Side-chain edits in a minibinder against 23358_t:CDS:1

The target is 23358_t:CDS:1 from Cetraspora pellucida, or possibly one domain of it.

Target sequence: MNIQTKSLITLIQCNINNYIYGNDIARYFTISEQDLLTETENNRVCKIIDKVTKTLTDENNNYLQSIFKNLNVFTIFTTIKTEIQKCTNKKQLIDYIDSLTKKYILQ

Starting binder: MSRKVKQVDTLKRLFDENFDEEKKELEENKGKKISLEELKENYIKFMDLFLKLAIELSEPDEEEKEEMKEIVEKYKKKVKSA

In silico complex, binder last:
């Protein structure tokens, strides 16, 4: 996985975490399965993914376009979005987002 | 001491880590398919894209936005000089 793709995944993680718990460690440890994820909140999180993929798709630069098409970036972000859409509570969501580090970044 | 990580701090960490890898790639590129100047230009284009996305996603206030722009310019200069 190239550094550009890893950087984009980290950017997504940071912004989803900020939306859900403000990147505040005290809030992180208080989130539980009882903190339901509304449809509006789920859509807001999915829009973070959509903004990244749209910006990459709209880019006219050949190098930047290759980032999106090379190394399965589109497939990765589509998978992340699909898994986010399955989440029903904030604990489930942040656990999934945390798992992306081991799955994609630490390789 | 802050418990909260700002978007600008994440940008600093990522570009610092990316520069270490970019420097290695520049050193290994001798005799390769693309010129060193083209490779540097590509890193700079990614930095501009990343800044655009970081601003769009985090919606920073003007102070943080300016700080993010200054950091990007710092790392662009480092890439150009490598």
């Amino acid at each position: 996985m190239n550094i550009q793709t890893k950087s984009l995944i980290t950017l997504i993680q940071c912004n989803i975490n900020n939306y859900i718990y403000g990147n505040d460690i005290a809030r992180y440890f208080t989130i539980s399965e009882q903190d339901l994820l509304t449809e509006t909140e789920n859509n807001r999180v999915c829009k973070i993914i959509d903004k990244v993929t749209k910006t990459l798709t709209d880019e006219n630069n050949n190098y930047l376009q290759s980032i999106f098409k090379n190394l399965n970036v589109f497939t990765i972000f589509t998978t992340i979005k699909t898994e986010i859409q399955k989440c029903t509570n904030k604990k489930q969501l942040i656990d999934y987002i945390d798992s992306l580090t081991k799955k994609y970044i630490l390789q | 001491m802050s418990r909260k990580v700002k978007q600008v701090d994440t940008l600093k960490r990522l570009f610092d880590e990316n520069f270490d890898e970019e420097k290695k790639e520049l050193e290994e590129n001798k005799g390769k398919k693309i010129s060193l100047e083209e490779l540097k230009e590509n890193y700079i284009k990614f930095m501009d894209l990343f800044l655009k996305l970081a601003i769009e996603l985090s919606e920073p206030d003007e102070e943080e936005k300016e700080e993010m722009k200054e950091i990007v310019e710092k790392y662009k200069k480092k890439v150009k000089s490598a």

All structures and binding outcomes described here are computed predictions, not measurements.

Mutant 1. Following L49->F + A54->T, the complex with the target is predicted to be far less stable. Both edits lie in binder helix 2. L49 rests against target L64, and the larger phenylalanine also reaches target T55, L56 and E59, while position 54 only grazes target L11 before and after. Elsewhere, binder L57 gains target V52, but binder F46 loses target L8. The ring may unsettle its neighbours, or the β-branched threonine may strain the helix. The starting design remains the running best.

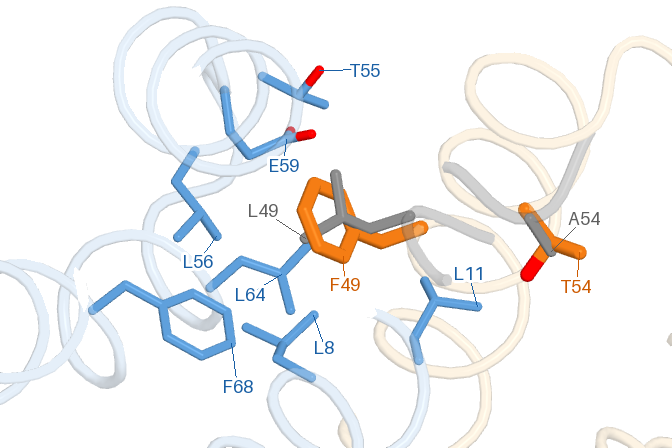
L49->F + A54->T near target L11, T55, L56, E59 and L64, with old side chains in gray, new ones in orange and target residues in blue. Each close-up shows one of several predicted models, with close polar atoms joined by dashes; the discussion ignores those that don't recur across predictions.

Mutant 2. For Q7->W + L53->F, the predicted verdict is a large loss. In the running best, Q7 in helix 1 hydrogen-bonds to target N15, and L53 in helix 2 nestles among target L11, V52 and T55. With two bulky aromatics in their place, the binder cannot be positioned reliably, so its new contacts are unknown. Crowding is plausible, but neither edit can be singled out.

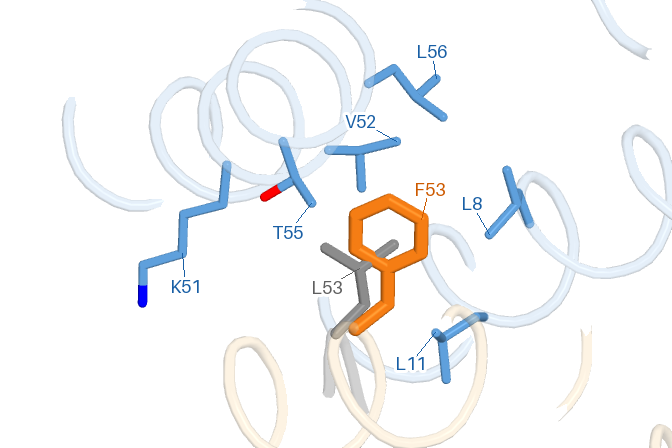
L53->F among target L8, L11, K51, V52, T55 and L56.

Mutant 3. F50->L + L53->W is predicted to be detrimental to binding, relative to the running best. Binder position 50, in helix 2, keeps target S7 but lets go of L11. The tryptophan keeps target T55 and trades L11 and V52 for L8 and F68. The binder shifts, and its F46 parts from target L8 and L64. Together with mutant 2, this suggests that an aromatic ring fits poorly in the space that binder L53 fills.

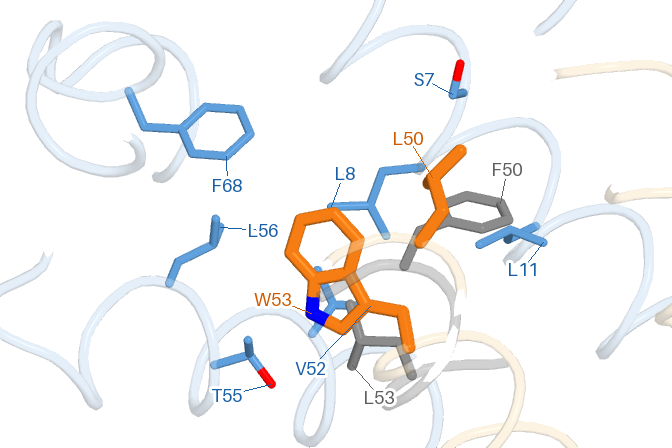
F50->L + L53->W beside target S7, L8, L11, V52, T55 and F68.

Mutant 4. Following K4->S + N18->F, the modelled complex is less stable. In binder helix 1, N18 lies against target I3 and hydrogen-bonds to target S7. Phenylalanine keeps the nonpolar contact but has no polar group for the bond. Serine at binder position 4 gives up the lysine's faint contacts with target N18, G22 and N23, and binder E22 leaves target I3. The missing hydrogen bond may account for part of the cost.

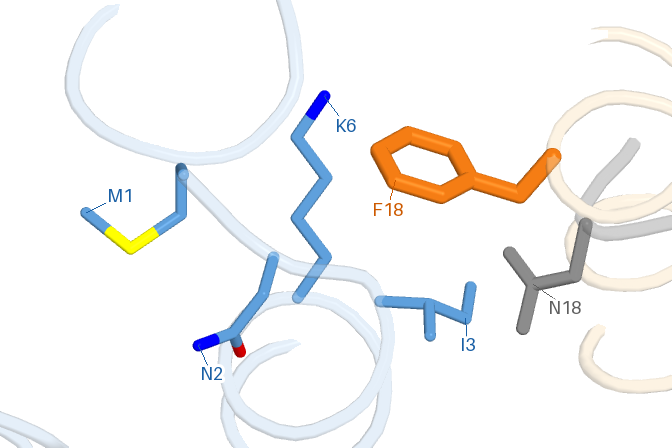
N18->F near target M1, N2, I3 and K6, with the old binder laid onto the new pose.

Mutant 5. For K4->E + E56->Q, the computed verdict is a loss. E56 in binder helix 2 only brushes target K51 and T55, whereas glutamine forms a hydrogen bond to that threonine. Glutamate at binder position 4 retains just a trace of contact with target G22. The contacts do not explain the loss, though removing a negative charge near target K51, or the binder lysine also lost in mutant 4, may outweigh the new bond.

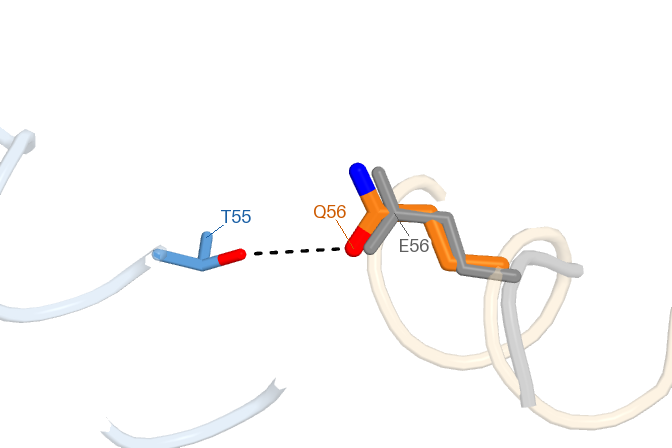
E56->Q beside target T55.

Mutant 6. Q7->R + E22->I is expected to weaken binding relative to the running best. Arginine forfeits the hydrogen bond from binder Q7 to target N15 and finds no lasting partner. Further along helix 1, isoleucine meets target I3 as the glutamate did. Binder E21 swaps target I3 for a salt bridge with target K6, while binder L49 loses target L64. The new charge pair apparently fails to repay what is lost.

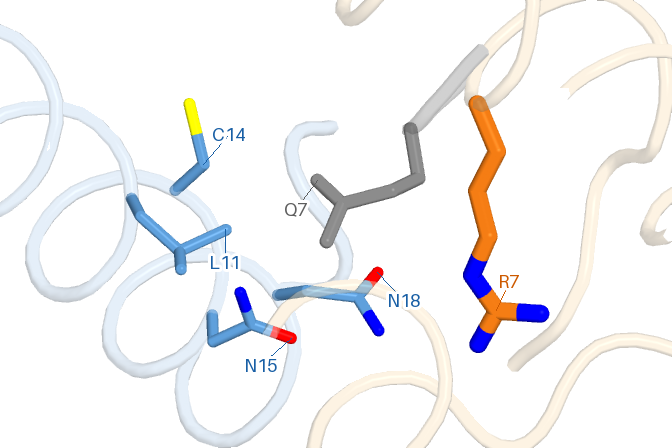
Q7->R near target L11, C14, N15 and N18.

Mutant 7. Following L49->V + S58->P, the complex is predicted to be less stable. The shorter valine touches target E59 instead of L64, a poorer match for a nonpolar side chain. At the end of binder helix 2, proline meets target I48, whereas serine skimmed target N15. The pose shifts: binder R3 reaches target Y21 and D98, but binder Q7, T10 and L14 lose target N15, C14 and T10, respectively. Either edit could drive this rearrangement.

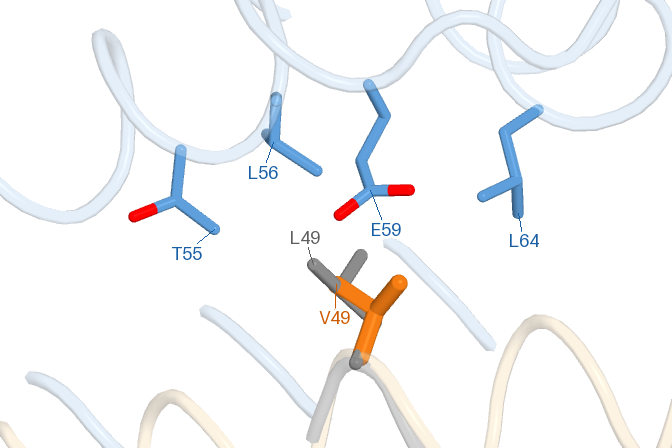
L49->V near target T55, L56, E59 and L64.

Mutant 8. For K6->E + V72->A, the predicted verdict is a gain. Neither binder position, 6 in helix 1 or 72 in helix 3, holds a lasting contact with the target before or after. The binder nevertheless resettles, bringing R3 onto target G22 and Q7 onto target L11 and C14, while losing contacts that include the hydrogen bond from its N18 to target S7. The effect seems indirect, perhaps through surface charge or packing between the binder's helices. Both edits are carried forward in the new running best.

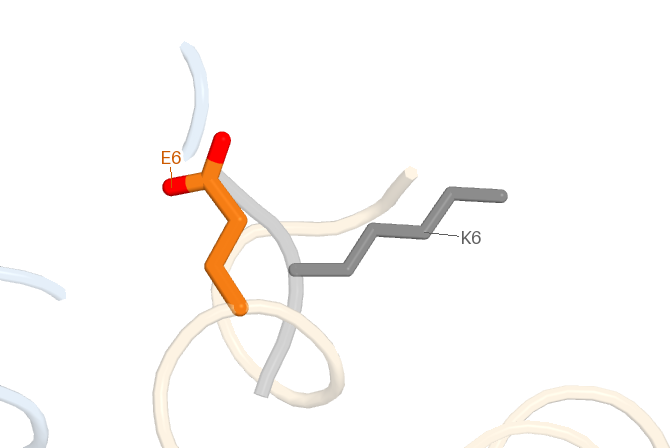
K6->E, with no target residue close enough to be drawn.

Mutant 9. K12->L + F50->I is predicted to be detrimental to binding, compared with the new running best. Binder position 12, in helix 1, stays clear of the target. Binder F50 spreads across target Q4, S7, L8, L11 and F68 in this background, but isoleucine scarcely reaches S7 and L8. Binder R3 and Q7 also lose target G22 and L11, respectively. The loss may reflect a vacated patch that this particular mutant does not make up for, although K12->L could contribute.

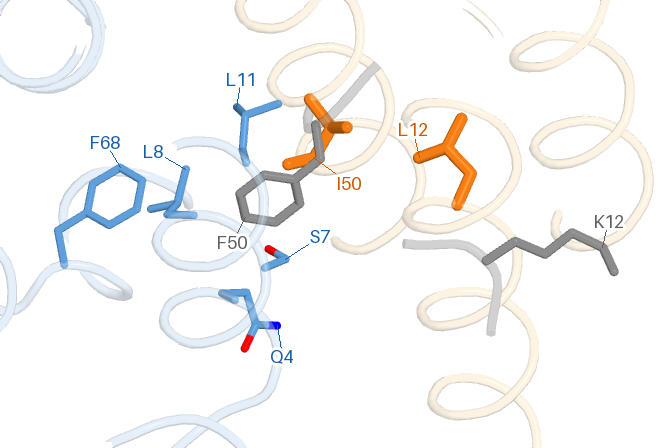
K12->L + F50->I with target Q4, S7, L8, L11 and F68.

Mutant 10. Following E22->L + F50->L, the modelled complex is more stable. Binder position 22 has no persistent target partner in either form, and leucine at 50 keeps only target S7 from the ring's broad footprint. The pose shifts, and binder E6, T10 and L14 settle against target N23, C14 and S7, respectively, as some other helix 1 contacts lapse. A smaller residue at 50 may let that helix seat better, but the two edits cannot be separated. Both join the running best, which casts further suspicion on the tryptophan that accompanied F50->L in mutant 3.

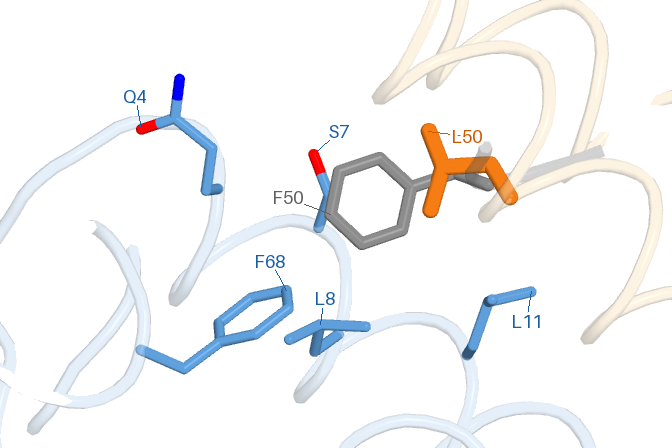
F50->L beside target Q4, S7, L8, L11 and F68.

Mutant 11. For F46->Y + L50->F, the computed verdict is a large loss. F46 in binder helix 2 sits among target Q4, S7, L64 and F68. Tyrosine keeps only target Q4, hydrogen-bonding to its backbone. The restored binder F50 covers target S7, L8 and L11, but binder K45 and L49 lose target N61 and L56, respectively. The hydroxyl may draw the ring out of its hydrophobic seat, though reversing the edit at 50 may also cost something.

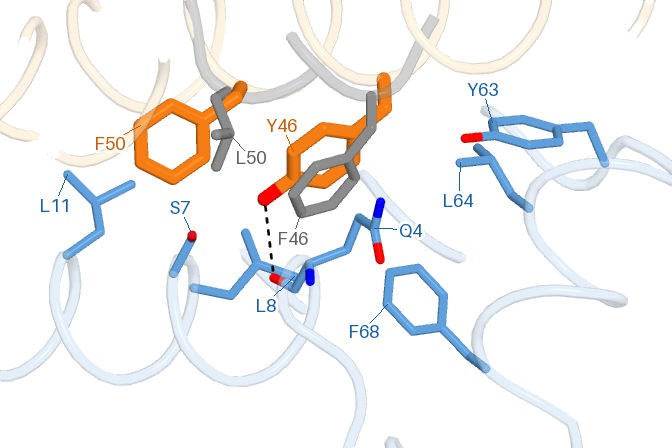
F46->Y + L50->F among target Q4, S7, L8, L11, L64 and F68.

Mutant 12. L50->I + S58->G is expected to be about neutral for binding, relative to the running best. Isoleucine replaces the leucine's contact with target S7 by glancing ones with S7, L8 and L11, and glycine skims target N15 just as serine does. Close packing at binder position 50 thus seems dispensable in this background, so mutant 9 implies no general ban on isoleucine. Neither edit is kept.

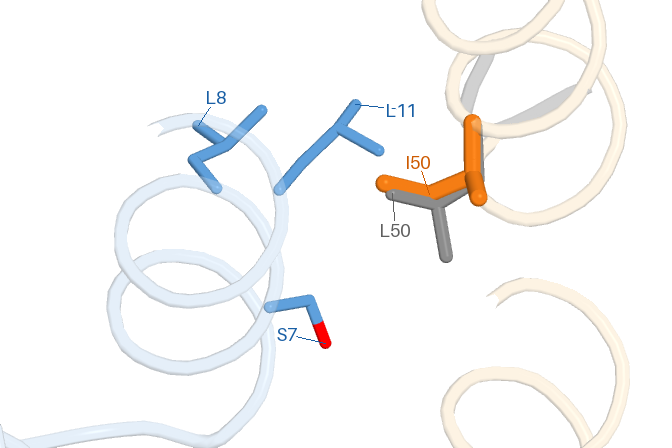
L50->I near target S7, L8 and L11.

Mutant 13. Following E17->Q + N42->M, the complex is predicted to be about equally stable. Position 17 in binder helix 1 stays at the fringe of target I3. In helix 2, methionine keeps the asparagine's contact with target Y63 and extends to L64 and I67, which suit its flexible, nonpolar chain. Binder F46 gains target L8, but binder L49 loses target L64 and binder L57 loses target V52. Packing appears merely redistributed, and the running best stands.

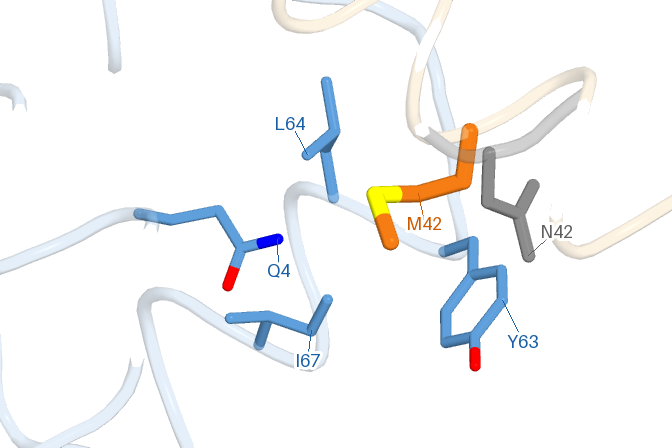
N42->M beside target Q4, Y63, L64 and I67.

Mutant 14. For Q7->R + L14->N, the predicted verdict is roughly neutral. Binder Q7 now lies only loosely near target C14, N15 and N18, and arginine leans on C14. Unlike in mutant 6, it has no hydrogen bond to break, which may explain the tolerance. In helix 1, replacing L14 with asparagine gives up target T10 and L11 but keeps S7 and adds a hydrogen bond to its backbone, possibly an even trade. The edits are not carried forward.

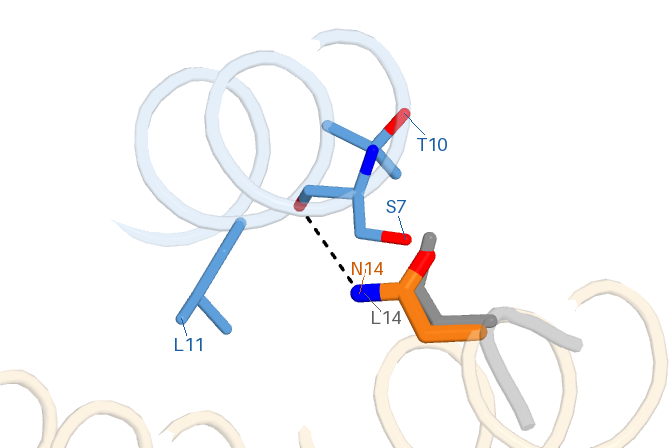
L14->N beside target S7, T10 and L11.

Mutant 15. Y43->R + F46->R is predicted to be highly detrimental to binding, relative to the running best. Position 43 in binder helix 2 hardly reaches target I3 in either form. Arginine at 46 abandons target Q4, S7, L64 and F68 for Y63, and binder L53 loses target L11. A charged group is costly to bury, so this result, like mutant 11, suggests that the site wants a nonpolar side chain.

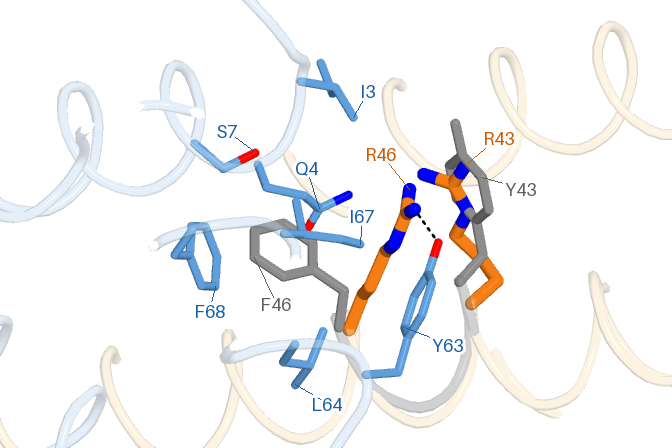
Y43->R + F46->R near target I3, Q4, S7, Y63, L64 and F68.

Mutant 16. Following K52->R + L57->Y, the modelled complex is less stable. In binder helix 2, arginine loosens the lysine's contact with target T55. Binder L57 fits among target N15, I48, K51 and V52; tyrosine exchanges V52 for L11 and hydrogen-bonds to the backbone of I48. Further back along the helix, binder N42, K45 and F46 lose target Y63, N61 and L64, respectively. Despite new contacts elsewhere, bulk at one end may disturb the fit at the other.

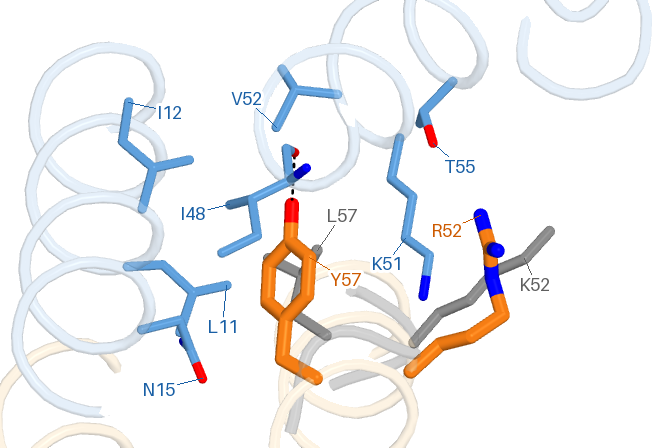
K52->R + L57->Y among target L11, N15, I48, K51, V52 and T55.

The best design overall is mutant 10, which carries K6->E + E22->L + F50->L + V72->A. It is predicted to bind far better than the start, and its interface is modelled with confidence.

Final binder: MSRKVEQVDTLKRLFDENFDELKKELEENKGKKISLEELKENYIKFMDLLLKLAIELSEPDEEEKEEMKEIAEKYKKKVKSA

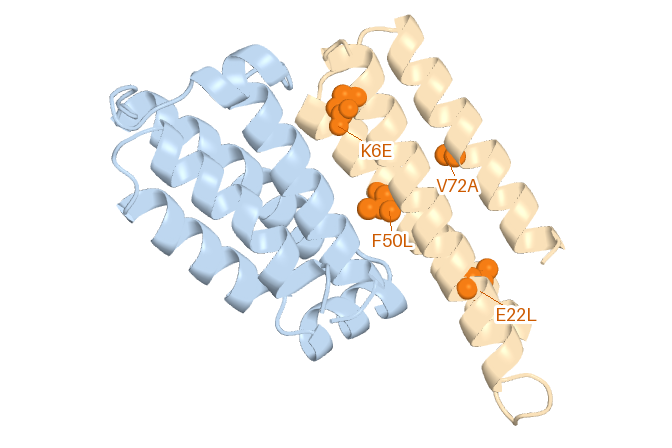
The whole final complex, with the target in pale blue, the binder in pale orange and the side chains that differ from the start as orange spheres.

The predictions favor a nonpolar stripe along binder helix 2: phenylalanine at 46 against target Q4, S7, L64 and F68, and leucines at 49 against target L56, L64 and F68, at 53 against target L11, V52 and T55, and at 57 against target N15, I48, K51 and V52. At binder position 50, a modest aliphatic side chain suffices in the final background. Polar binder residues line the edge, with N42 on target Y63, K45 on target N61, and K52 and E56 on target T55.

Binder helix 1 supplies a second, apparently more adaptable strip. Its R3, E6, T10 and E21 meet target N18, N23, C14 and I3, respectively, its L14 covers target S7, T10 and L11, and its N18 hydrogen-bonds to target S7.

The predictions disfavor designs with a hydroxyl or a charge at binder position 46, aromatic rings at 18, 49, 53 or 57, valine at 49 with proline at 58, or replacements for K4. Because the edits come in pairs, each single-position preference is an inference. On the whole, the predictions favor side chains that let both helices seat together over larger ones that add local contacts at their neighbours' expense.